The starting design is a nanobody (VHH) that lays its CDR3 loop across the strands of its target, a DUF5640 domain-containing protein from Flavobacteriaceae. Nothing here has been measured: all structures and effects on binding are computed.

Target sequence: MKKIILLLLTTLILTSFNEYPTSEFSIVGKWKGEDEKDIGYITFQDDGYAYFEFQGQIIGGKEFVVNGKKGTMTYEVNYLKTPIEIDIIVQKIESGEINKLLCIVENIEKNVIKLQMDFNGNRPIEFDDKETKIFND

Starting nanobody: EVQLVESGGGVVQPGGSLRLSCAASGFTLGSYNMYWYRQAAGIERELIASIYASGDTDYVDSVKGRFTISRDNSENTMYLQMNSLRAEDTGLYYCATHQFLDFQFVLVWGQGTLVTVSS

Co-folded model of the target and the binder:
Amino acid sequence: MKKIILLLLTTLILTSFNEYPTSEFSIVGKWKGEDEKDIGYITFQDDGYAYFEFQGQIIGGKEFVVNGKKGTMTYEVNYLKTPIEIDIIVQKIESGEINKLLCIVENIEKNVIKLQMDFNGNRPIEFDDKETKIFND
Amino acid sequence: EVQLVESGGGVVQPGGSLRLSCAASGFTLGSYNMYWYRQAAGIERELIASIYASGDTDYVDSVKGRFTISRDNSENTMYLQMNSLRAEDTGLYYCATHQFLDFQFVLVWGQGTLVTVSS
């Protein structure tokens, strides 16, 4: 009985893992802001680095310089959340200090996402018309 | 150092007018999206008006037609012209902008300026 139950649980676990296919939607790519928001582009690279055109300047990637100091910008995505969660992770190279921008995203059309970011350090839990930004691939 | 300083608040009668100012230092105001928020006692700050780098503006319905956001790039200053003031317009008024400072995305606020509308 224990061996049969363990075999069934093992089979169920393997079947469950096979039933978690990769998401059809991928955030990887370059996304253009639609209007005069603070962000012109966001690029999510398949190697885990992110770039922003933020207020007319390009920041991000493996190594970038702001005011003579070096930083790294990466991202993490949890596609299993509803809405999908994105963390933008900014690390100061010299000190190792990490700051995060917490976001939610939804793919609304093949080439269109809506994105909400919280500049106050909290995870958005739902989209707000005043805070939501539209981006196009 | 990035700073925002609001001024122009005061006590005014219902139906009256005030002009608020937001003086910016440490950045070029006209190149950024700028915002006015207000906070009534005991509630969270609410966005009421926006002026974008393009010069386009947005307003929430409760102030549309009564408030006008504008800027003077030569003085690095944003304004909020408030007309037809009502008791429910009473609160602290803040200007704000998004910045990337010291490897962190932040919302920068001024200290606020108090507007009291009372009969």

Residues are numbered sequentially along each chain, without an antibody numbering scheme. In the binder's CDR3, Phe100, Phe103 and Phe105 rest on a largely hydrophobic surface, Asp102 forms a salt bridge with target Lys92, and His98 hydrogen-bonds to target Asp38. CDR1 and CDR2 lie near the target loop that runs from Glu36 to Asp38. Each variant mutates the baseline, meaning the best nanobody so far, which at first is the starting design.

What happens when Leu107, in CDR3, is mutated to Ser?

Prediction: The mutation is expected to help. Leucine only grazes target Phe119 and Asn120, and serine still brushes Phe119, so little packing is given up. Elsewhere, binder Tyr35 gains a hydrogen bond to target Asp38 and the backbone of binder Asn33 gains one to target Gln55, although binder Glu44 comes near the like-charged target Asp128. A smaller residue at this edge may let CDR1 settle more closely. Ser107 joins the baseline.

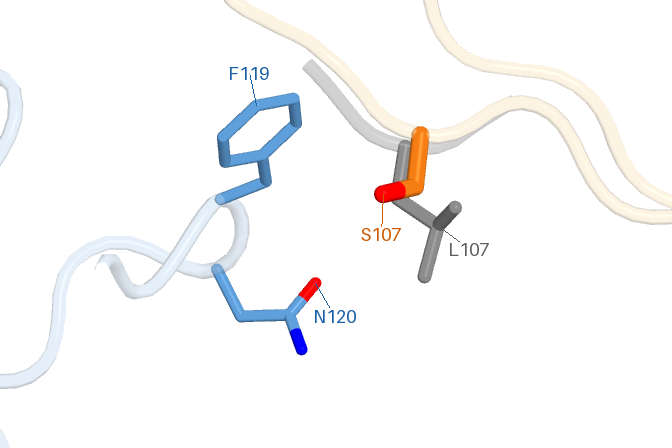
Leu107 to Ser beside target Phe119 and Asn120, with the old side chain in gray, the new one in orange and target residues in blue. Throughout, dashed lines are the polar contacts of just the one model drawn; the text goes by what most predictions agree on, which may be fewer bonds.

How does Phe103 to Gly, in the middle of CDR3, fare?

Prediction: It is predicted to be severely damaging. The phenyl ring lies against target Phe64, Val66 and Val90, along with Lys69, Lys70, Gly71 and Lys92. With glycine, the nanobody cannot be placed reliably on the target, probably because this broad packing surface is gone.

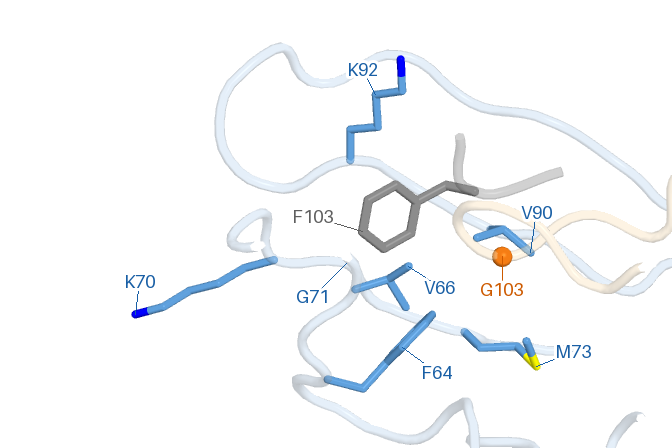
Phe103 to Gly, laid onto the baseline pose, with target Phe64, Val66, Val90 and Lys92.

What follows from combining His98 to Ile with Phe100 to Gly in CDR3?

Prediction: The variant comes out far behind. In the baseline, His98 contacts target Asp38 and Phe119, while Phe100 nestles among target Phe54, Ile59, Phe64, Val66, Met73 and Val90. No dependable binding arrangement emerges for the variant. Losing the phenyl ring and placing a nonpolar group beside an acid could both be costly, but their effects cannot be separated here.

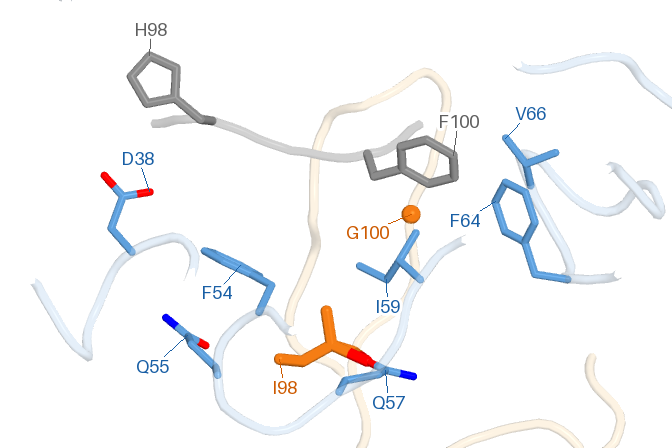
His98 to Ile and Phe100 to Gly, with target Asp38, Phe54, Ile59 and Phe64.

How does the baseline respond to Tyr52 to Gln in CDR2 together with His98 to Asn in CDR3?

Prediction: Predicted binding is improved. Gln52 leans on target Lys37 much as tyrosine does. Asn98 makes a hydrogen bond to target Asp38, which the baseline histidine merely rests against, and keeps the backbone bond to target Gln55 and the contact with Phe119. Binder Asn33 also gains packing against target Gln55. The new hydrogen bond is a plausible cause, though this pair alone cannot assign credit. Both mutations are carried forward.

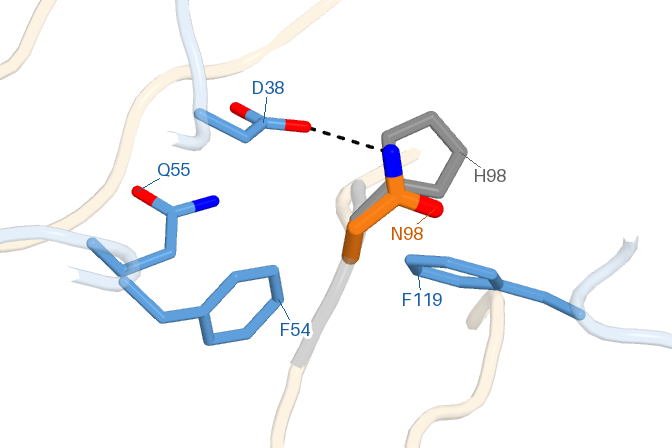
His98 to Asn, with target Asp38, Phe54, Gln55 and Phe119.

What if Asn98 goes back to His while Gln52 stays?

Prediction: The reversal is expected to hurt. The hydrogen bond to target Asp38 gives way to simple packing, and binder Asn33 loses its hold on target Gln55. This isolates position 98 and suggests that a compact amide fits beside the target's carboxylate better than a bulkier ring. Asn98 stays.

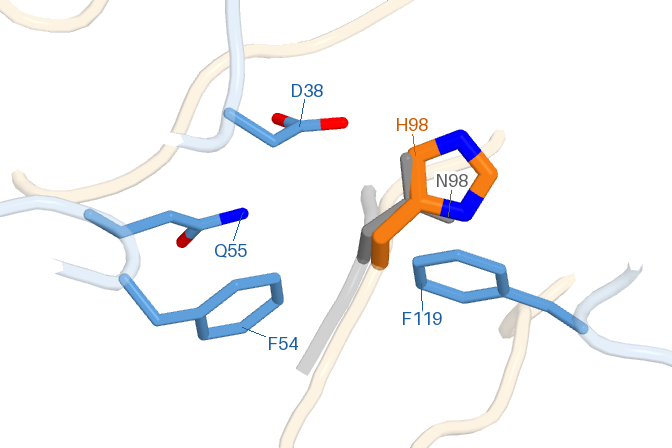
Asn98 to His, with target Asp38, Phe54, Gln55 and Phe119.

What is the effect of Asp58 to Ser in CDR2 plus Gln104 to Tyr in CDR3?

Prediction: Predicted binding is greatly reduced. Ser58 gives up a salt bridge with target Lys37 and only skims target Lys130. Tyr104 keeps glutamine's contact with target Asn99 and adds a hydrogen bond to target Glu97. However, the nanobody shifts, and binder Asn33 loses its bonds to target Lys37 and Gln55. The added bond apparently cannot repay that disruption, and either mutation could be responsible.

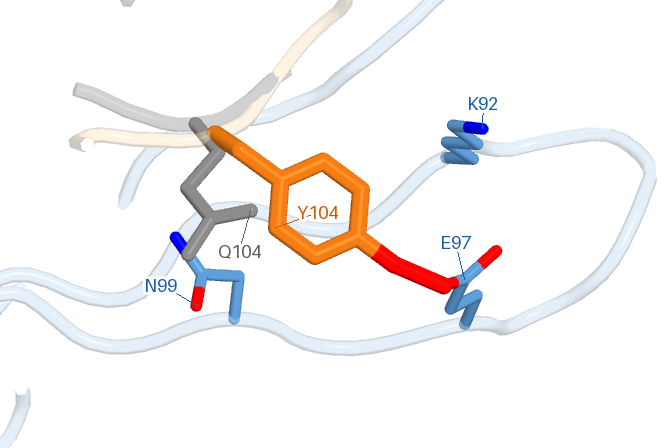
Gln104 to Tyr, with target Lys92, Glu97 and Asn99.

In CDR1, what does Asn33 to Asp do?

Prediction: This variant falls far behind the baseline. The Asn33 side chain hydrogen-bonds to target Asp38 and the backbone of target Lys37, while its own backbone bonds to target Gln55. Aspartate loses these bonds, simply touching Lys37 and bringing a negative charge near Asp38. The two side chains are almost the same shape, so charge repulsion and the missing hydrogen-bond donor are the likely causes.

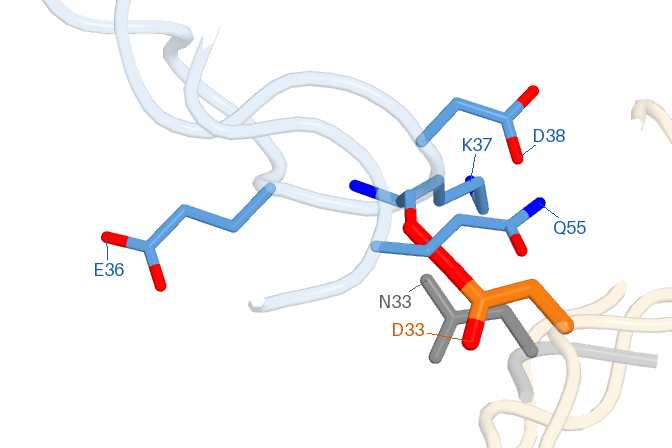
Asn33 to Asp, with target Glu36, Lys37, Asp38 and Gln55.

How does Phe105 to Thr, in CDR3, compare with the baseline?

Prediction: It is expected to hurt badly. Phe105 sits in a hydrophobic patch made of target Phe52, Phe54, Ile59, Met73, Leu101 and Phe119. Threonine is presumably too short and polar to fill that space, and the modelled nanobody finds no convincing position.

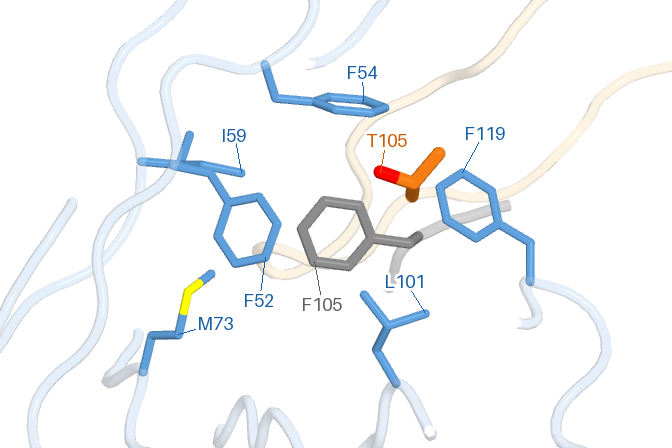
Phe105 to Thr, laid onto the baseline pose, with target Phe52, Phe54, Ile59, Met73, Leu101 and Phe119.

What about Ser50 to Lys, in CDR2?

Prediction: The mutation is predicted to be damaging. Serine lightly touches target Lys37, whereas lysine makes no lasting contact with the target. A long, positive side chain may be unwelcome near another lysine, but the contacts alone do not explain the loss.

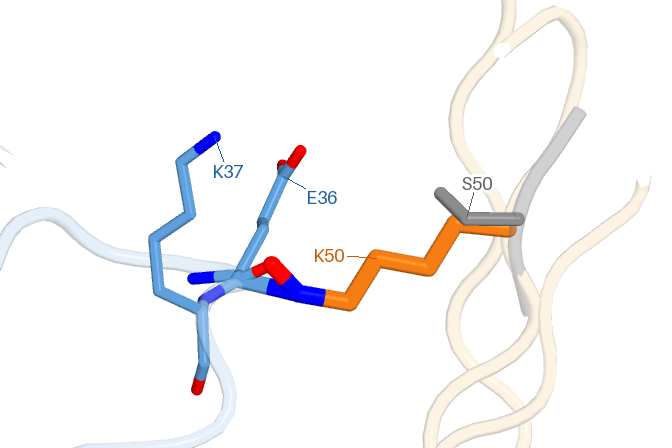
Ser50 to Lys, with target Glu36 and Lys37.

Where does Asn98 to Asp, in CDR3, leave the design?

Prediction: It comes out behind. The backbone bond to target Gln55 and the contact with target Phe119 survive, but the hydrogen bond to target Asp38 becomes a meeting of like charges. Binder Asn33 also lets go of target Gln55, and binder Phe100 of target Val66. As at binder position 33, a neutral amide seems to suit this acidic neighbor better.

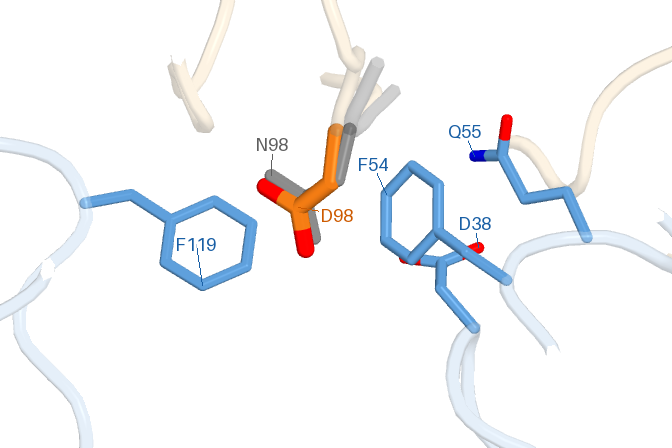
Asn98 to Asp, with target Asp38, Phe54, Gln55 and Phe119.

What happens when Asn33 to Gln lengthens the CDR1 amide by one carbon?

Prediction: Predicted binding is reduced. Gln33 keeps the backbone bond to target Gln55 and rests on target Lys37, but the side-chain hydrogen bonds to the target loop disappear. Reach therefore appears to matter as well as chemistry. The penalty is smaller than with aspartate, perhaps because no repelling charge is added.

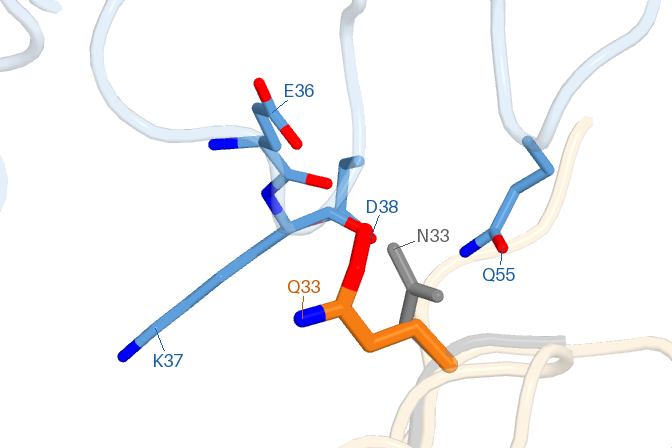
Asn33 to Gln, with target Glu36, Lys37, Asp38 and Gln55.

How does Ser107 to Thr, in CDR3, fare?

Prediction: It is predicted to be tolerated, about level with the baseline. Like serine, threonine makes only glancing contact with target Phe119, and binder Asn98 picks up some packing against target Asp38. There seems to be room for an extra methyl group but no reward for it. The baseline keeps Ser107.

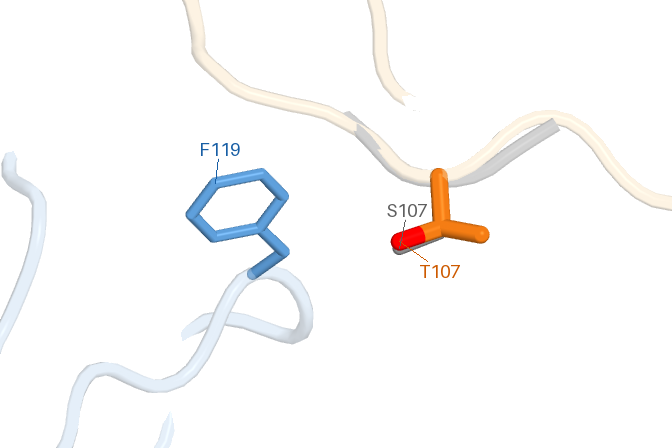
Ser107 to Thr, with target Phe119.

What does Asp58 to Ser, in CDR2, do on its own?

Prediction: Predicted binding is essentially unchanged. The salt bridge with target Lys37 is lost, and serine forms no stable contact in its place. Such bridges often add little when water can solvate both partners. This points to Tyr104, alone or in combination, as the likely source of the earlier pair's large loss. Asp58 is retained.

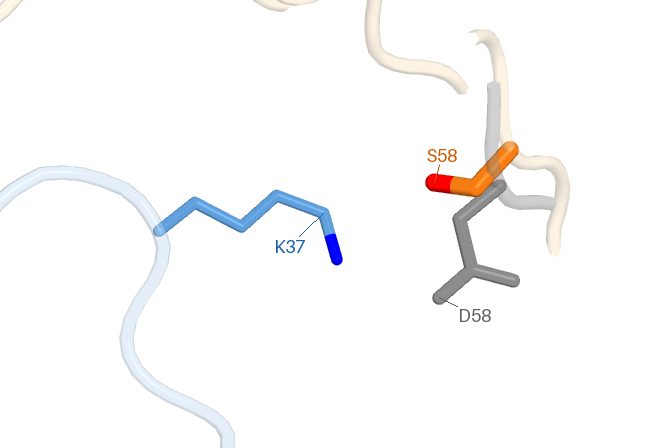
Asp58 to Ser, with target Lys37.

What is the effect of Ser107 to Ile, in CDR3?

Prediction: This mutation is expected to hurt. Isoleucine presses more fully against target Phe119 than serine does, yet binder Asn33 loses its contacts with target Gln55, and binder Tyr35 its packing against target Asp38. Taken with leucine, serine and threonine, this suggests that a larger hydrophobic residue here comes at the expense of CDR1's fit.

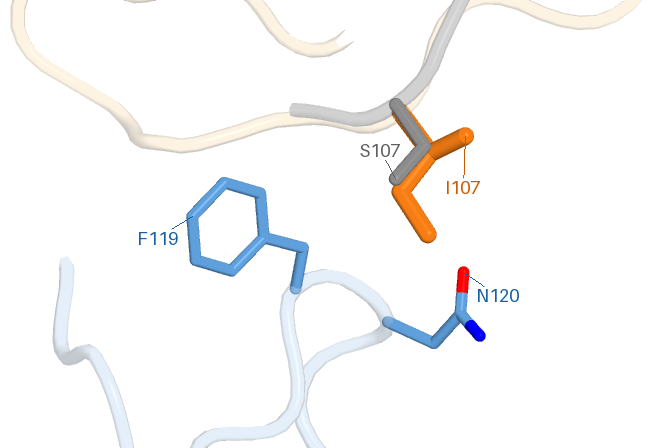
Ser107 to Ile, with target Phe119 and Asn120.

What if Phe100 to Tyr adds a hydroxyl to this CDR3 ring?

Prediction: The variant comes out behind. Tyrosine still meets target Phe54, Ile59, Phe64 and Val66, but no longer Met73 or Val90. Its neighbors loosen too: binder Phe103 loses its backbone bond to target Asn99, and binder Asn98 and Phe105 lose contact with target Phe119 and Met73, respectively. The polar hydroxyl probably keeps the ring from seating fully among nonpolar side chains.

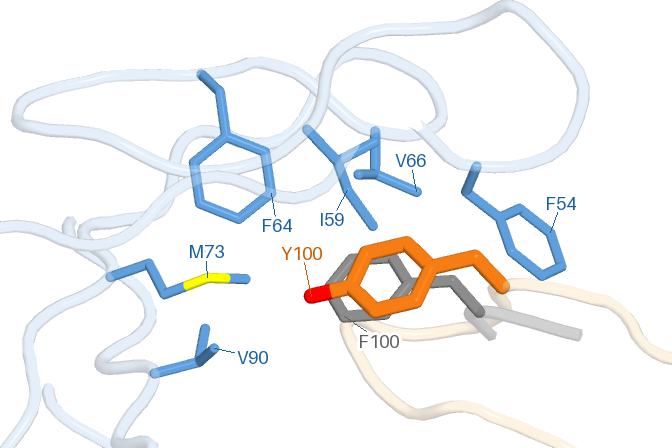
Phe100 to Tyr, with target Phe54, Ile59, Phe64, Val66, Met73 and Val90.

How does the design respond to Gln104 to Gly, in CDR3?

Prediction: The change is predicted to be highly damaging. Glutamine lies against target Asn99, and with glycine the placement of the whole nanobody becomes uncertain. That modest contact hardly explains so large an effect. Since the tyrosine-bearing variant shifts on the target, position 104 may help shape the loop between binder Phe103 and Phe105, a job for which glycine could be too flexible.

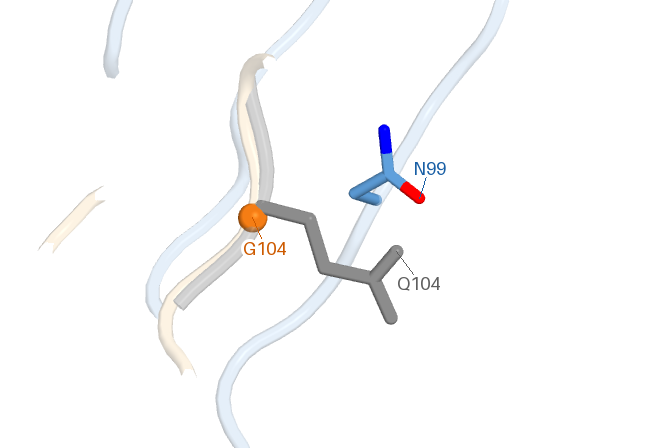
Gln104 to Gly, with target Asn99.

What comes of mutating the binder's Gln99 to Met, in CDR3?

Prediction: The mutation is predicted to be advantageous. Both side chains only brush target Phe54, so the contacts offer no clear explanation. Methionine is similar in length but less polar, and may be more comfortable at the rim of the hydrophobic surface. Met99 enters the baseline.

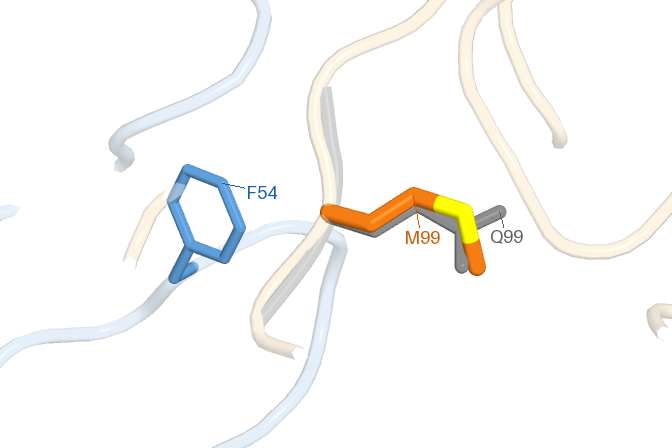
Gln99 to Met, with target Phe54.

How does Phe103 to Arg, in CDR3, compare with this baseline?

Prediction: Predicted binding is sharply reduced. The ring that covers target Phe64, Val66 and Val90 is replaced by a flexible, positive side chain at a site bordered by target Lys69, Lys70 and Lys92, and no trustworthy complex results. With glycine also faring poorly, the site appears to need hydrophobic bulk. Phe103 stays.

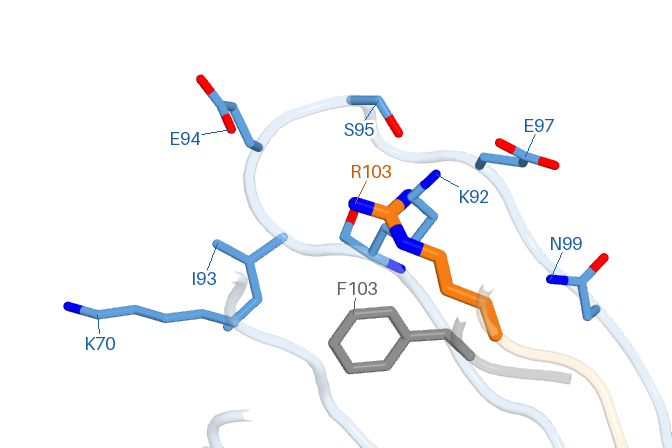
Phe103 to Arg, laid onto the baseline pose, with target Lys70, Lys92, Glu94, Glu97 and Asn99.

The best design overall carries Tyr52 to Gln, His98 to Asn, Gln99 to Met and Leu107 to Ser. It comes out far ahead of the start in the prediction, and its interface is modelled with confidence.

Final nanobody: EVQLVESGGGVVQPGGSLRLSCAASGFTLGSYNMYWYRQAAGIERELIASIQASGDTDYVDSVKGRFTISRDNSENTMYLQMNSLRAEDTGLYYCATNMFLDFQFVSVWGQGTLVTVSS

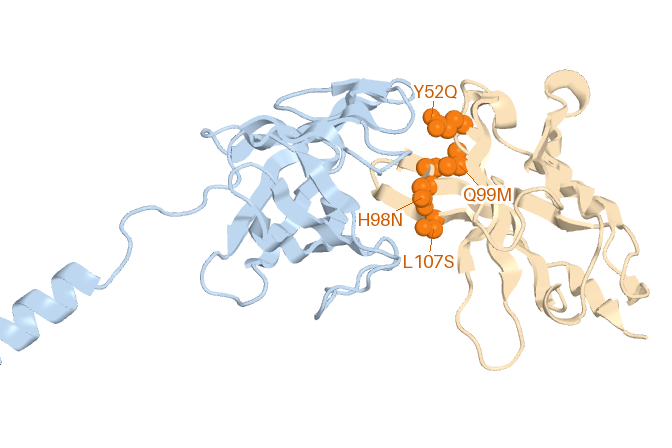
The whole final complex, with the target in pale blue, the binder in pale orange and the side chains that differ from the start as orange spheres.

Against this target, the predictions favor a CDR3 that spreads phenylalanines at positions 100, 103 and 105 over the hydrophobic strands, with glutamine kept at 104. Beside that core, they favor short, neutral amides at binder positions 33 and 98, which join binder Tyr35 in hydrogen-bonding to target Asp38. At the binder's edges, position 107 does best with a small polar residue such as serine or threonine, methionine is preferred to glutamine at 99, and the salt bridge from Asp58 appears dispensable.

The predictions disfavor shrinking the core rings or making them polar, placing an acid beside target Asp38, and using larger side chains at binder positions 33 and 98. They also count against lysine at 50, glycine and probably tyrosine at 104, and a bulky hydrophobic residue at 107. The favored designs keep CDR3's packing and CDR1's hydrogen bonds in place together.